The nanobody studied here covers a largely helical surface on a tetratricopeptide repeat protein from Bacillus halotolerans. All structures, and every gain, loss or tie, are computational estimates rather than measurements.

Target sequence: MKKGLQDAFKIGKKYLIATFHMNLGIVYRSVGQYDLSIQNLMKALQVFQEEKHIFKSKTLFNLFHVLAQKGEMNKALLYFEQGSAIVLRNNDYEYQAKFKLLKGLYFPMKMFL

Starting nanobody: QVQLQESGGGLVQAGGSLKLSCTASGLTSNFNEMGWFRQIARKKREFVASILSFDGTTNYLDSVKGRFIISRDDAKNTLYLQMNSLKPEDTAVYYCAADQALLWSTKAEDYSYWGQGTQVTVSS

Folding the sequences together gives this model.
Amino acid sequence: MKKGLQDAFKIGKKYLIATFHMNLGIVYRSVGQYDLSIQNLMKALQVFQEEKHIFKSKTLFNLFHVLAQKGEMNKALLYFEQGSAIVLRNNDYEYQAKFKLLKGLYFPMKMFL
Amino acid sequence: QVQLQESGGGLVQAGGSLKLSCTASGLTSNFNEMGWFRQIARKKREFVASILSFDGTTNYLDSVKGRFIISRDDAKNTLYLQMNSLKPEDTAVYYCAADQALLWSTKAEDYSYWGQGTQVTVSS
Repeated sequence: MKKGLQDAFKIGKKYLIATFHMNLGIVYRSVGQYDLSIQNLMKALQVFQEEKHIFKSKTLFNLFHVLAQKGEMNKALLYFEQGSAIVLRNNDYEYQAKFKLLKGLYFPMKMFL
Repeated sequence: QVQLQESGGGLVQAGGSLKLSCTASGLTSNFNEMGWFRQIARKKREFVASILSFDGTTNYLDSVKGRFIISRDDAKNTLYLQMNSLKPEDTAVYYCAADQALLWSTKAEDYSYWGQGTQVTVSS
């Protein structure tokens, strides 16, 4: 009983720390500090990759965004594919729209056909 | 601009050891993952080992587990590969590689930064 509670507490702290890194990454992107944004988002993704949680797709979306802004287009698409698959599978309509809009902004199709 | 430079290659007899070094310059604090690849003549670069900057977690090619040890010295911006119990099949050009936004990739095409390579030759 005490061991199960200690395990749950450790998982909770790991998630809180990862969420803090995700939020820092979002702020760093908004102020144009792309390298610091990537560093923090990658720290969050490492935790969210190992366990199921609701912030994995948000972390992937923000990685897609900052990598595209930095011009790392192949890497941006890597996280777009992962994130869009998750939000489609989970019926996350809000993030499906966010992924599609941002994809169109940075990866435009030929439009005059 | 980021530059990676390998050293420590050479000729060694089977069963011997070598330690490879890779010194990074530029914005090296931005790397999330660093690693070693090797190329045996006319083949694609093969993943050997990697280490995550965040927590130092490592990943190894199965055939080198227990013989090779990847490590880094953050103060010197240097990545190492300690290669023990070397075999003739370990003969290759060894490359240092790094990237800002990879997590557990064993694919050479995913890494953005590369060194020039250092030759390791293991004689029988």

Numbering is sequential along each chain, not by an antibody scheme. All replacements are in the binder's CDR loops, and each variant is built on and compared with the template, the best design so far. The first template is the starting nanobody, which has no reliable binding pose.

## Variant 1: position 102

Leucine 102 to isoleucine alters a CDR3 residue whose contacts are still undefined. The variant is predicted to match the template, which stays. Ile102 rests against target Lys75, but this contact brings no evident advantage.

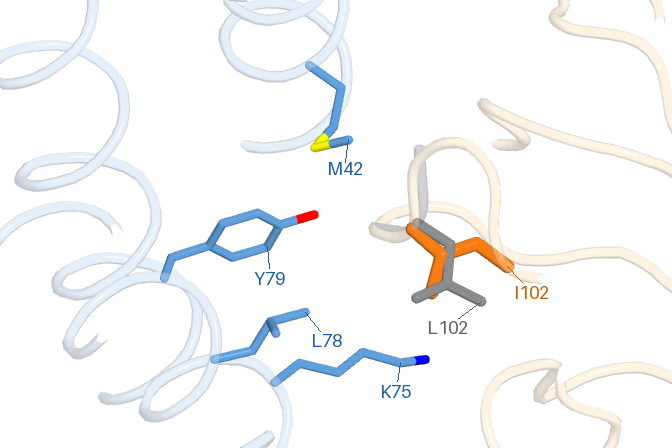
Leucine 102 to isoleucine near target Met42, Lys75, Leu78 and Tyr79, with the old side chain gray, the new one orange and target residues blue. Here and below, any dashes link polar atoms that lie close in one sampled model; only those that persist from model to model count as bonds in the text.

## Variant 2: positions 54 and 57

Phenylalanine 54 to aspartate and threonine 57 to tyrosine change two CDR2 residues without known partners. Carrying both, the nanobody is expected to bind more weakly. Its pose remains uncertain, so contacts offer no explanation.

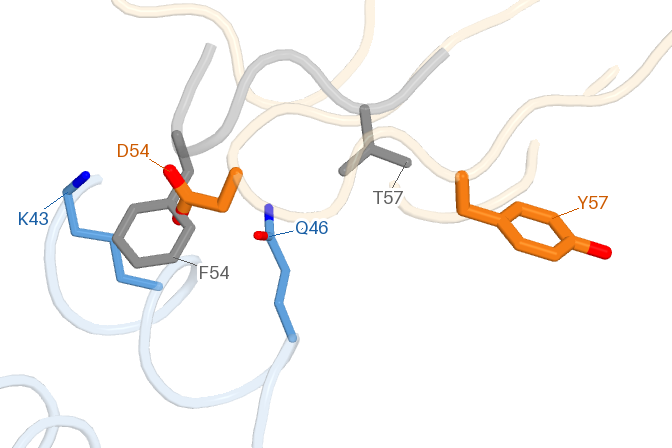
Phenylalanine 54 to aspartate and threonine 57 to tyrosine, with target Lys43 and Gln46.

## Variant 3: positions 30 and 103

Asparagine 30 to arginine in CDR1 and leucine 103 to glutamate in CDR3 put charges at sites with no established contacts. Against the template, the prediction is a loss. No dependable pose emerges, and the two effects cannot be separated.

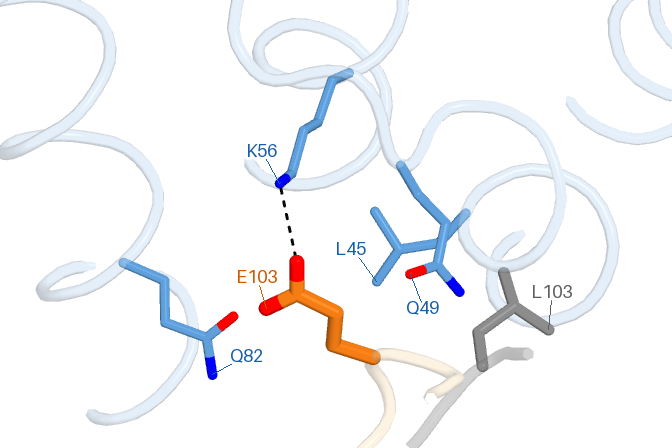
Leucine 103 to glutamate near target Leu45, Gln49, Lys56 and Gln82, with the old binder laid onto the new pose.

## Variant 4: positions 57 and 112

Threonine 57 to leucine in CDR2 and serine 112 to methionine in CDR3 exchange hydroxyl groups, neither with a known partner, for nonpolar side chains. This variant is predicted to underperform the template. Its placement is too uncertain to suggest why.

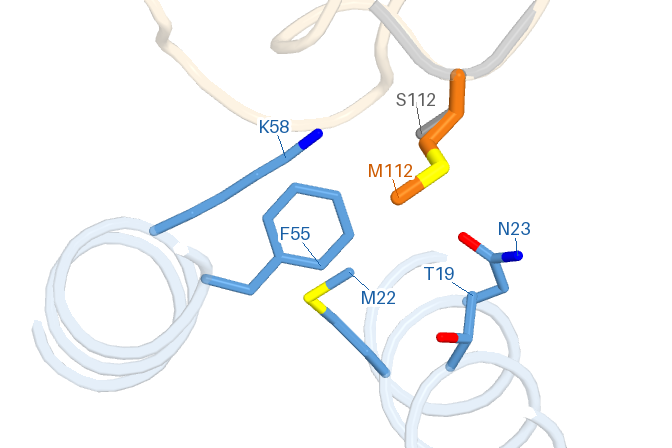
Serine 112 to methionine near target Met22, Phe55 and Lys58, with the old binder laid onto the new pose.

## Variant 5: positions 30 and 104

Asparagine 30 to leucine and tryptophan 104 to leucine alter CDR1 and CDR3, where contacts remain unresolved. With this pair, the nanobody is computed to bind more strongly and becomes the template. A credible pose appears, with Leu30 against target Asp35 and Leu104 making no persistent contact. Removing the bulky tryptophan might help CDR3 settle, but neither replacement is tested alone here.

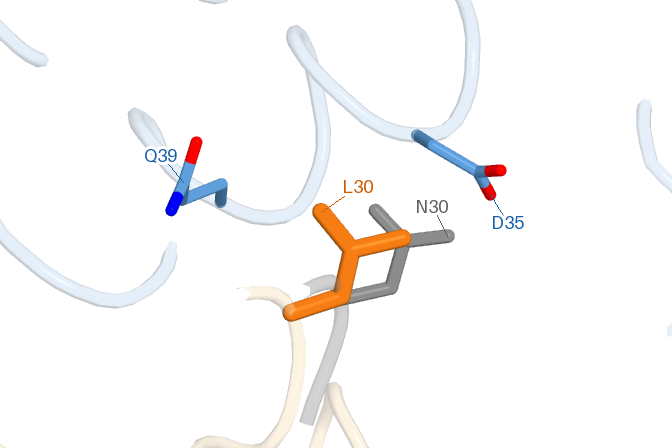
Asparagine 30 to leucine, with target Asp35 and Gln39.

## Variant 6: position 102

Leucine 102 to isoleucine is tried on the new template, where Leu102 lies against target Lys75. The predicted standing is far below the template, and the pose becomes unreliable. Isoleucine branches closer to the backbone, which this particular arrangement may not tolerate.

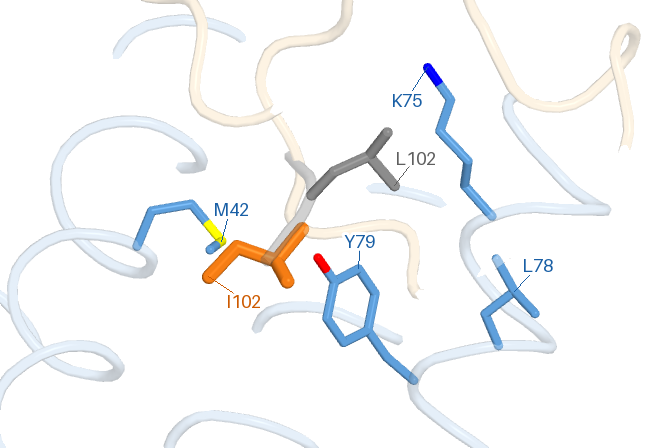
Leucine 102 to isoleucine, with target Met42, Lys75, Leu78 and Tyr79.

## Variant 7: position 101

Alanine 101 to leucine enlarges a CDR3 residue that touches target Leu67 and Lys75 and hydrogen-bonds through its backbone to target Tyr79. The variant is predicted to underperform greatly and has no settled pose. Leucine may be too large while the surrounding loop stays unchanged.

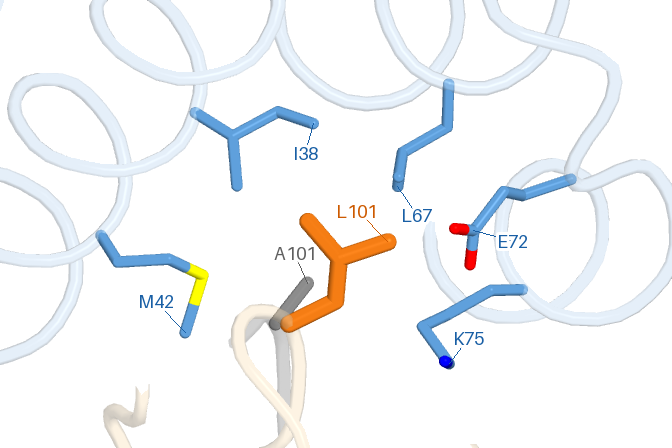
Alanine 101 to leucine near target Ile38, Met42, Leu67 and Lys75, with the variant laid onto the earlier pose.

## Variant 8: position 32

Asparagine 32 to lysine changes a CDR1 residue resting on target Met42. Carrying it, the nanobody is expected to bind far more weakly. No trustworthy pose remains, perhaps because a long, charged side chain sits poorly beside the nonpolar methionine.

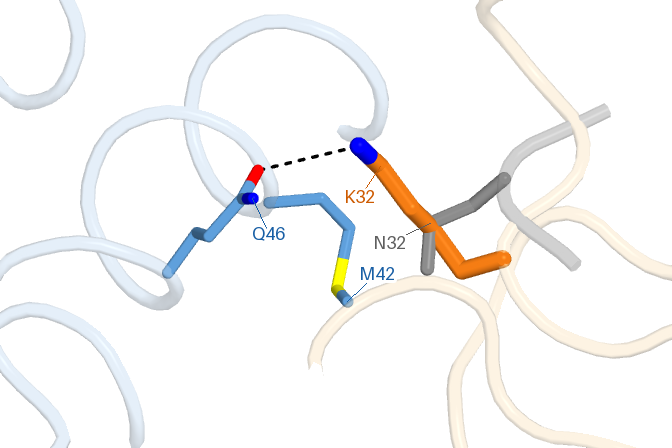
Asparagine 32 to lysine, with target Met42 and Gln46.

## Variant 9: positions 32 and 102

Asparagine 32 to aspartate and leucine 102 to phenylalanine replace residues touching target Met42 and Lys75, respectively. Against the template, the prediction is a large loss. The pose is again indeterminate; the new charge, the rigid ring or both could be responsible.

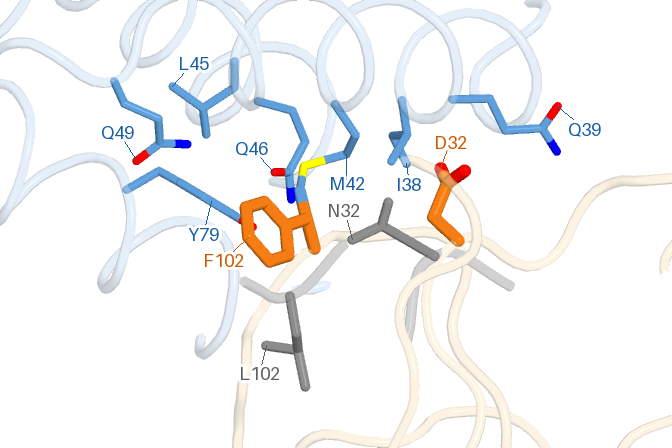
Asparagine 32 to aspartate and leucine 102 to phenylalanine, with target Met42, Leu45, Gln46 and Tyr79.

## Variant 10: position 103

Leucine 103 to glutamate, now alone, replaces a side chain lying across target Leu45, Gln46 and Gln49. This variant is predicted to fall far short of the template and lacks a reliable pose. Glutamate probably gives up nonpolar packing and finds no opposite charge among these residues.

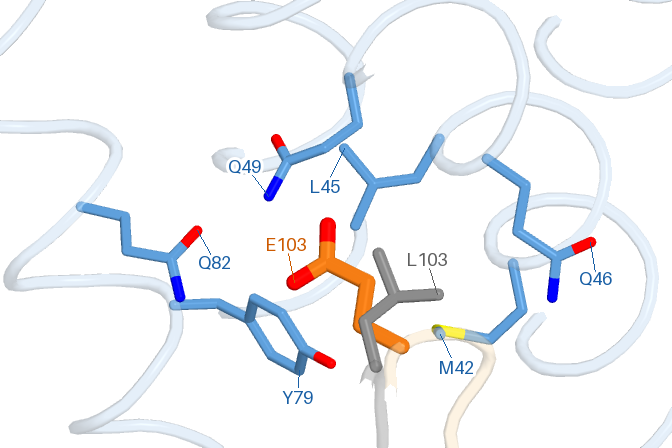
Leucine 103 to glutamate near target Leu45, Gln46 and Gln49, with the variant laid onto the earlier pose.

## Variant 11: positions 101, 102 and 110

Alanine 101 to leucine and leucine 102 to isoleucine are combined with aspartate 110 to isoleucine, also in CDR3. All three old residues meet target Lys75, Asp110 through a backbone hydrogen bond, and Ala101 also reaches target Leu67 and Tyr79. So modified, the nanobody is computed to bind more strongly and becomes the template.

The pose shifts. Leu101 nestles among target Met42, Leu67, Lys75 and Tyr79. Ile102 moves onto target Met42, Leu45 and Gln46, taking over the backbone bond to Tyr79, while Ile110 lies against target Asn74 and Lys75. Binder Leu103 now touches target Leu78 and bonds through its backbone to Gln82, and binder Phe54 reaches target Gln49. CDR1 loses its contacts with target Asp35, Gln39 and Met42.

Two of these replacements were strongly unfavorable alone on the same template. The shift plausibly lets them fit and cover the nonpolar surface, though no single replacement can be credited.

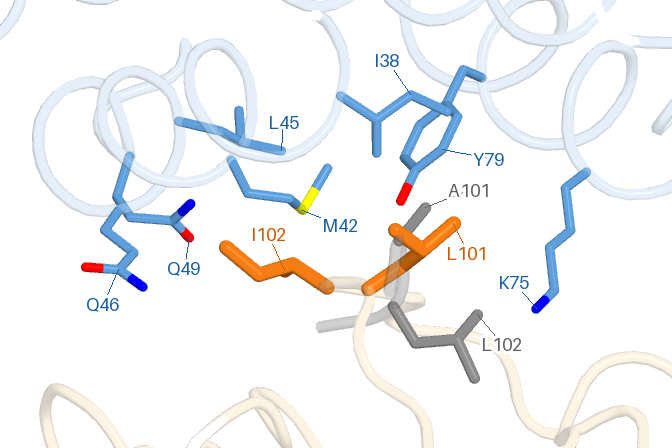
Alanine 101 to leucine and leucine 102 to isoleucine, with target Met42, Leu45, Gln46, Lys75 and Tyr79.

## Variant 12: positions 32, 102 and 110

Asparagine 32 to valine, isoleucine 102 to methionine and isoleucine 110 to alanine come together. Asn32 now hydrogen-bonds to target Gln46, Ile102 covers target Met42, Leu45 and Gln46, and Ile110 meets target Asn74 and Lys75. The predicted standing is below the template.

Met102 keeps the old contacts, but Val32 has no stable partner. Ala110 leaves target Asn74, touching Leu78 and bonding through its backbone to Lys75. Binder Phe31 gains target Met42 and Lys43, and binder Leu103 gains target Lys75, while binder Phe54 leaves target Gln49. The missing bond to Gln46 and the smaller side chain at 110 may outweigh these gains.

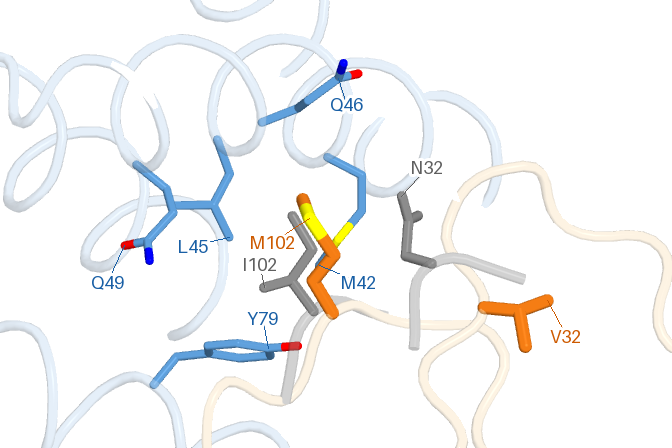
Isoleucine 102 to methionine and asparagine 32 to valine, with target Met42, Leu45, Gln46 and Tyr79.

## Variant 13: positions 102, 105 and 110

Isoleucine 102 to glycine, serine 105 to aspartate and isoleucine 110 to proline all alter CDR3. The isoleucines sit on target Met42, Leu45 and Gln46 and on Asn74 and Lys75, respectively, while Ser105 grazes target Leu78. The variant is predicted to underperform severely, with no convincing pose. Lost packing, altered backbone flexibility and a charge near Leu78 could each contribute.

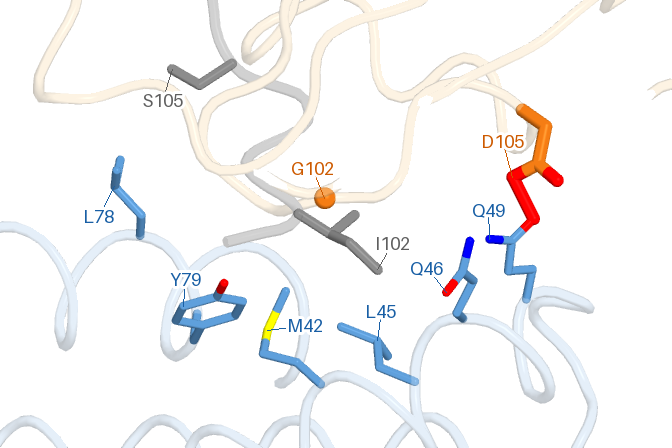
Isoleucine 102 to glycine and serine 105 to aspartate, with target Met42, Leu45, Leu78 and Tyr79.

## Variant 14: positions 101, 102 and 112

Leucine 101 to valine and isoleucine 102 to proline change the pair contacting target Met42 and Tyr79, while serine 112 to aspartate changes a hydrogen-bond partner of target Lys75. Carrying all three, the nanobody is expected to bind far more weakly. Its pose is unresolved. Valine may reach too little surface and proline may distort the loop, outweighing any attraction between aspartate and the lysine.

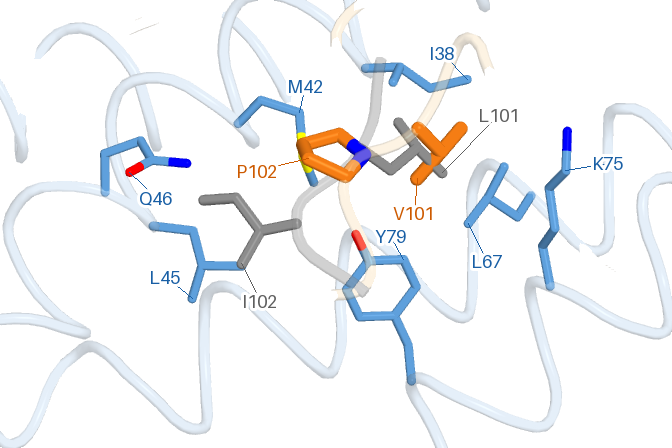
Leucine 101 to valine and isoleucine 102 to proline, with target Met42, Leu45, Leu67 and Tyr79.

## Variant 15: position 30

Leucine 30 to asparagine restores the original residue at a site that no longer touches the target consistently. Against the template, the prediction is a gain, and the replacement is kept. Asn30 has no lasting contact either, so the interface does not explain this; a polar residue may simply suit an exposed position.

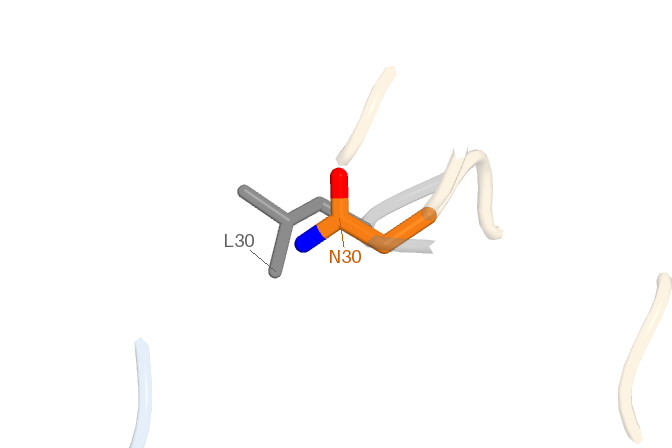
Leucine 30 to asparagine, with no target residue close enough to draw.

## Variant 16: position 53

Serine 53 to threonine adds a methyl group to a CDR2 residue with no regular target contact. This variant is predicted to outperform the template and replaces it. Thr53 also stays clear of the target, but binder Ile110 gains contact with target Leu78, suggesting an indirect effect.

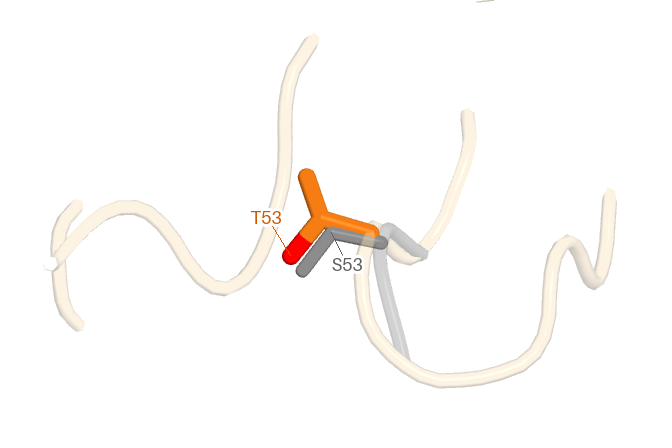
Serine 53 to threonine, with no target residue near enough to show.

## What the predictions favor

Variant 16 is the best overall, with a confidently modelled interface and far better predicted binding than the start. It retains the replacements Thr53, Leu101, Ile102, Leu104 and Ile110.

Final nanobody: QVQLQESGGGLVQAGGSLKLSCTASGLTSNFNEMGWFRQIARKKREFVASILTFDGTTNYLDSVKGRFIISRDDAKNTLYLQMNSLKPEDTAVYYCAADQLILLSTKAEIYSYWGQGTQVTVSS

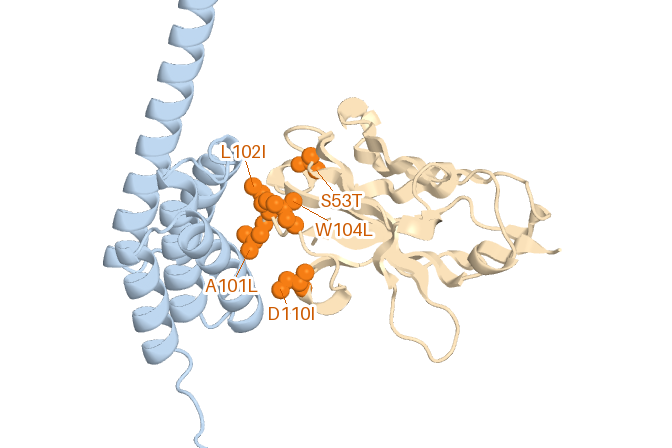
The final complex, with the target pale blue, the binder pale orange and side chains that differ from the start as orange spheres.

The predictions favor an aliphatic CDR3, with its residues chosen together. Leu101 and Ile102 cover target Met42, Leu45, Leu67 and Tyr79, while Leu103 and Ile110 meet target Leu78. Backbone hydrogen bonds join binder positions 102 and 103 to target Tyr79 and Gln82.

Polar partners complete the site. Target Lys75 forms a salt bridge with binder Asp99 and a hydrogen bond with binder Ser112. Target Gln46 hydrogen-bonds to binder Asn32 and supports binder Phe54. Away from direct contact, Asn30 and Thr53 are preferred.

The models argue against lysine at binder position 32, glutamate at 103, and introducing Leu101 or Ile102 alone. Glycine or proline at 102, and aspartate or valine at 32, also appear best avoided, though these were tried only in combinations.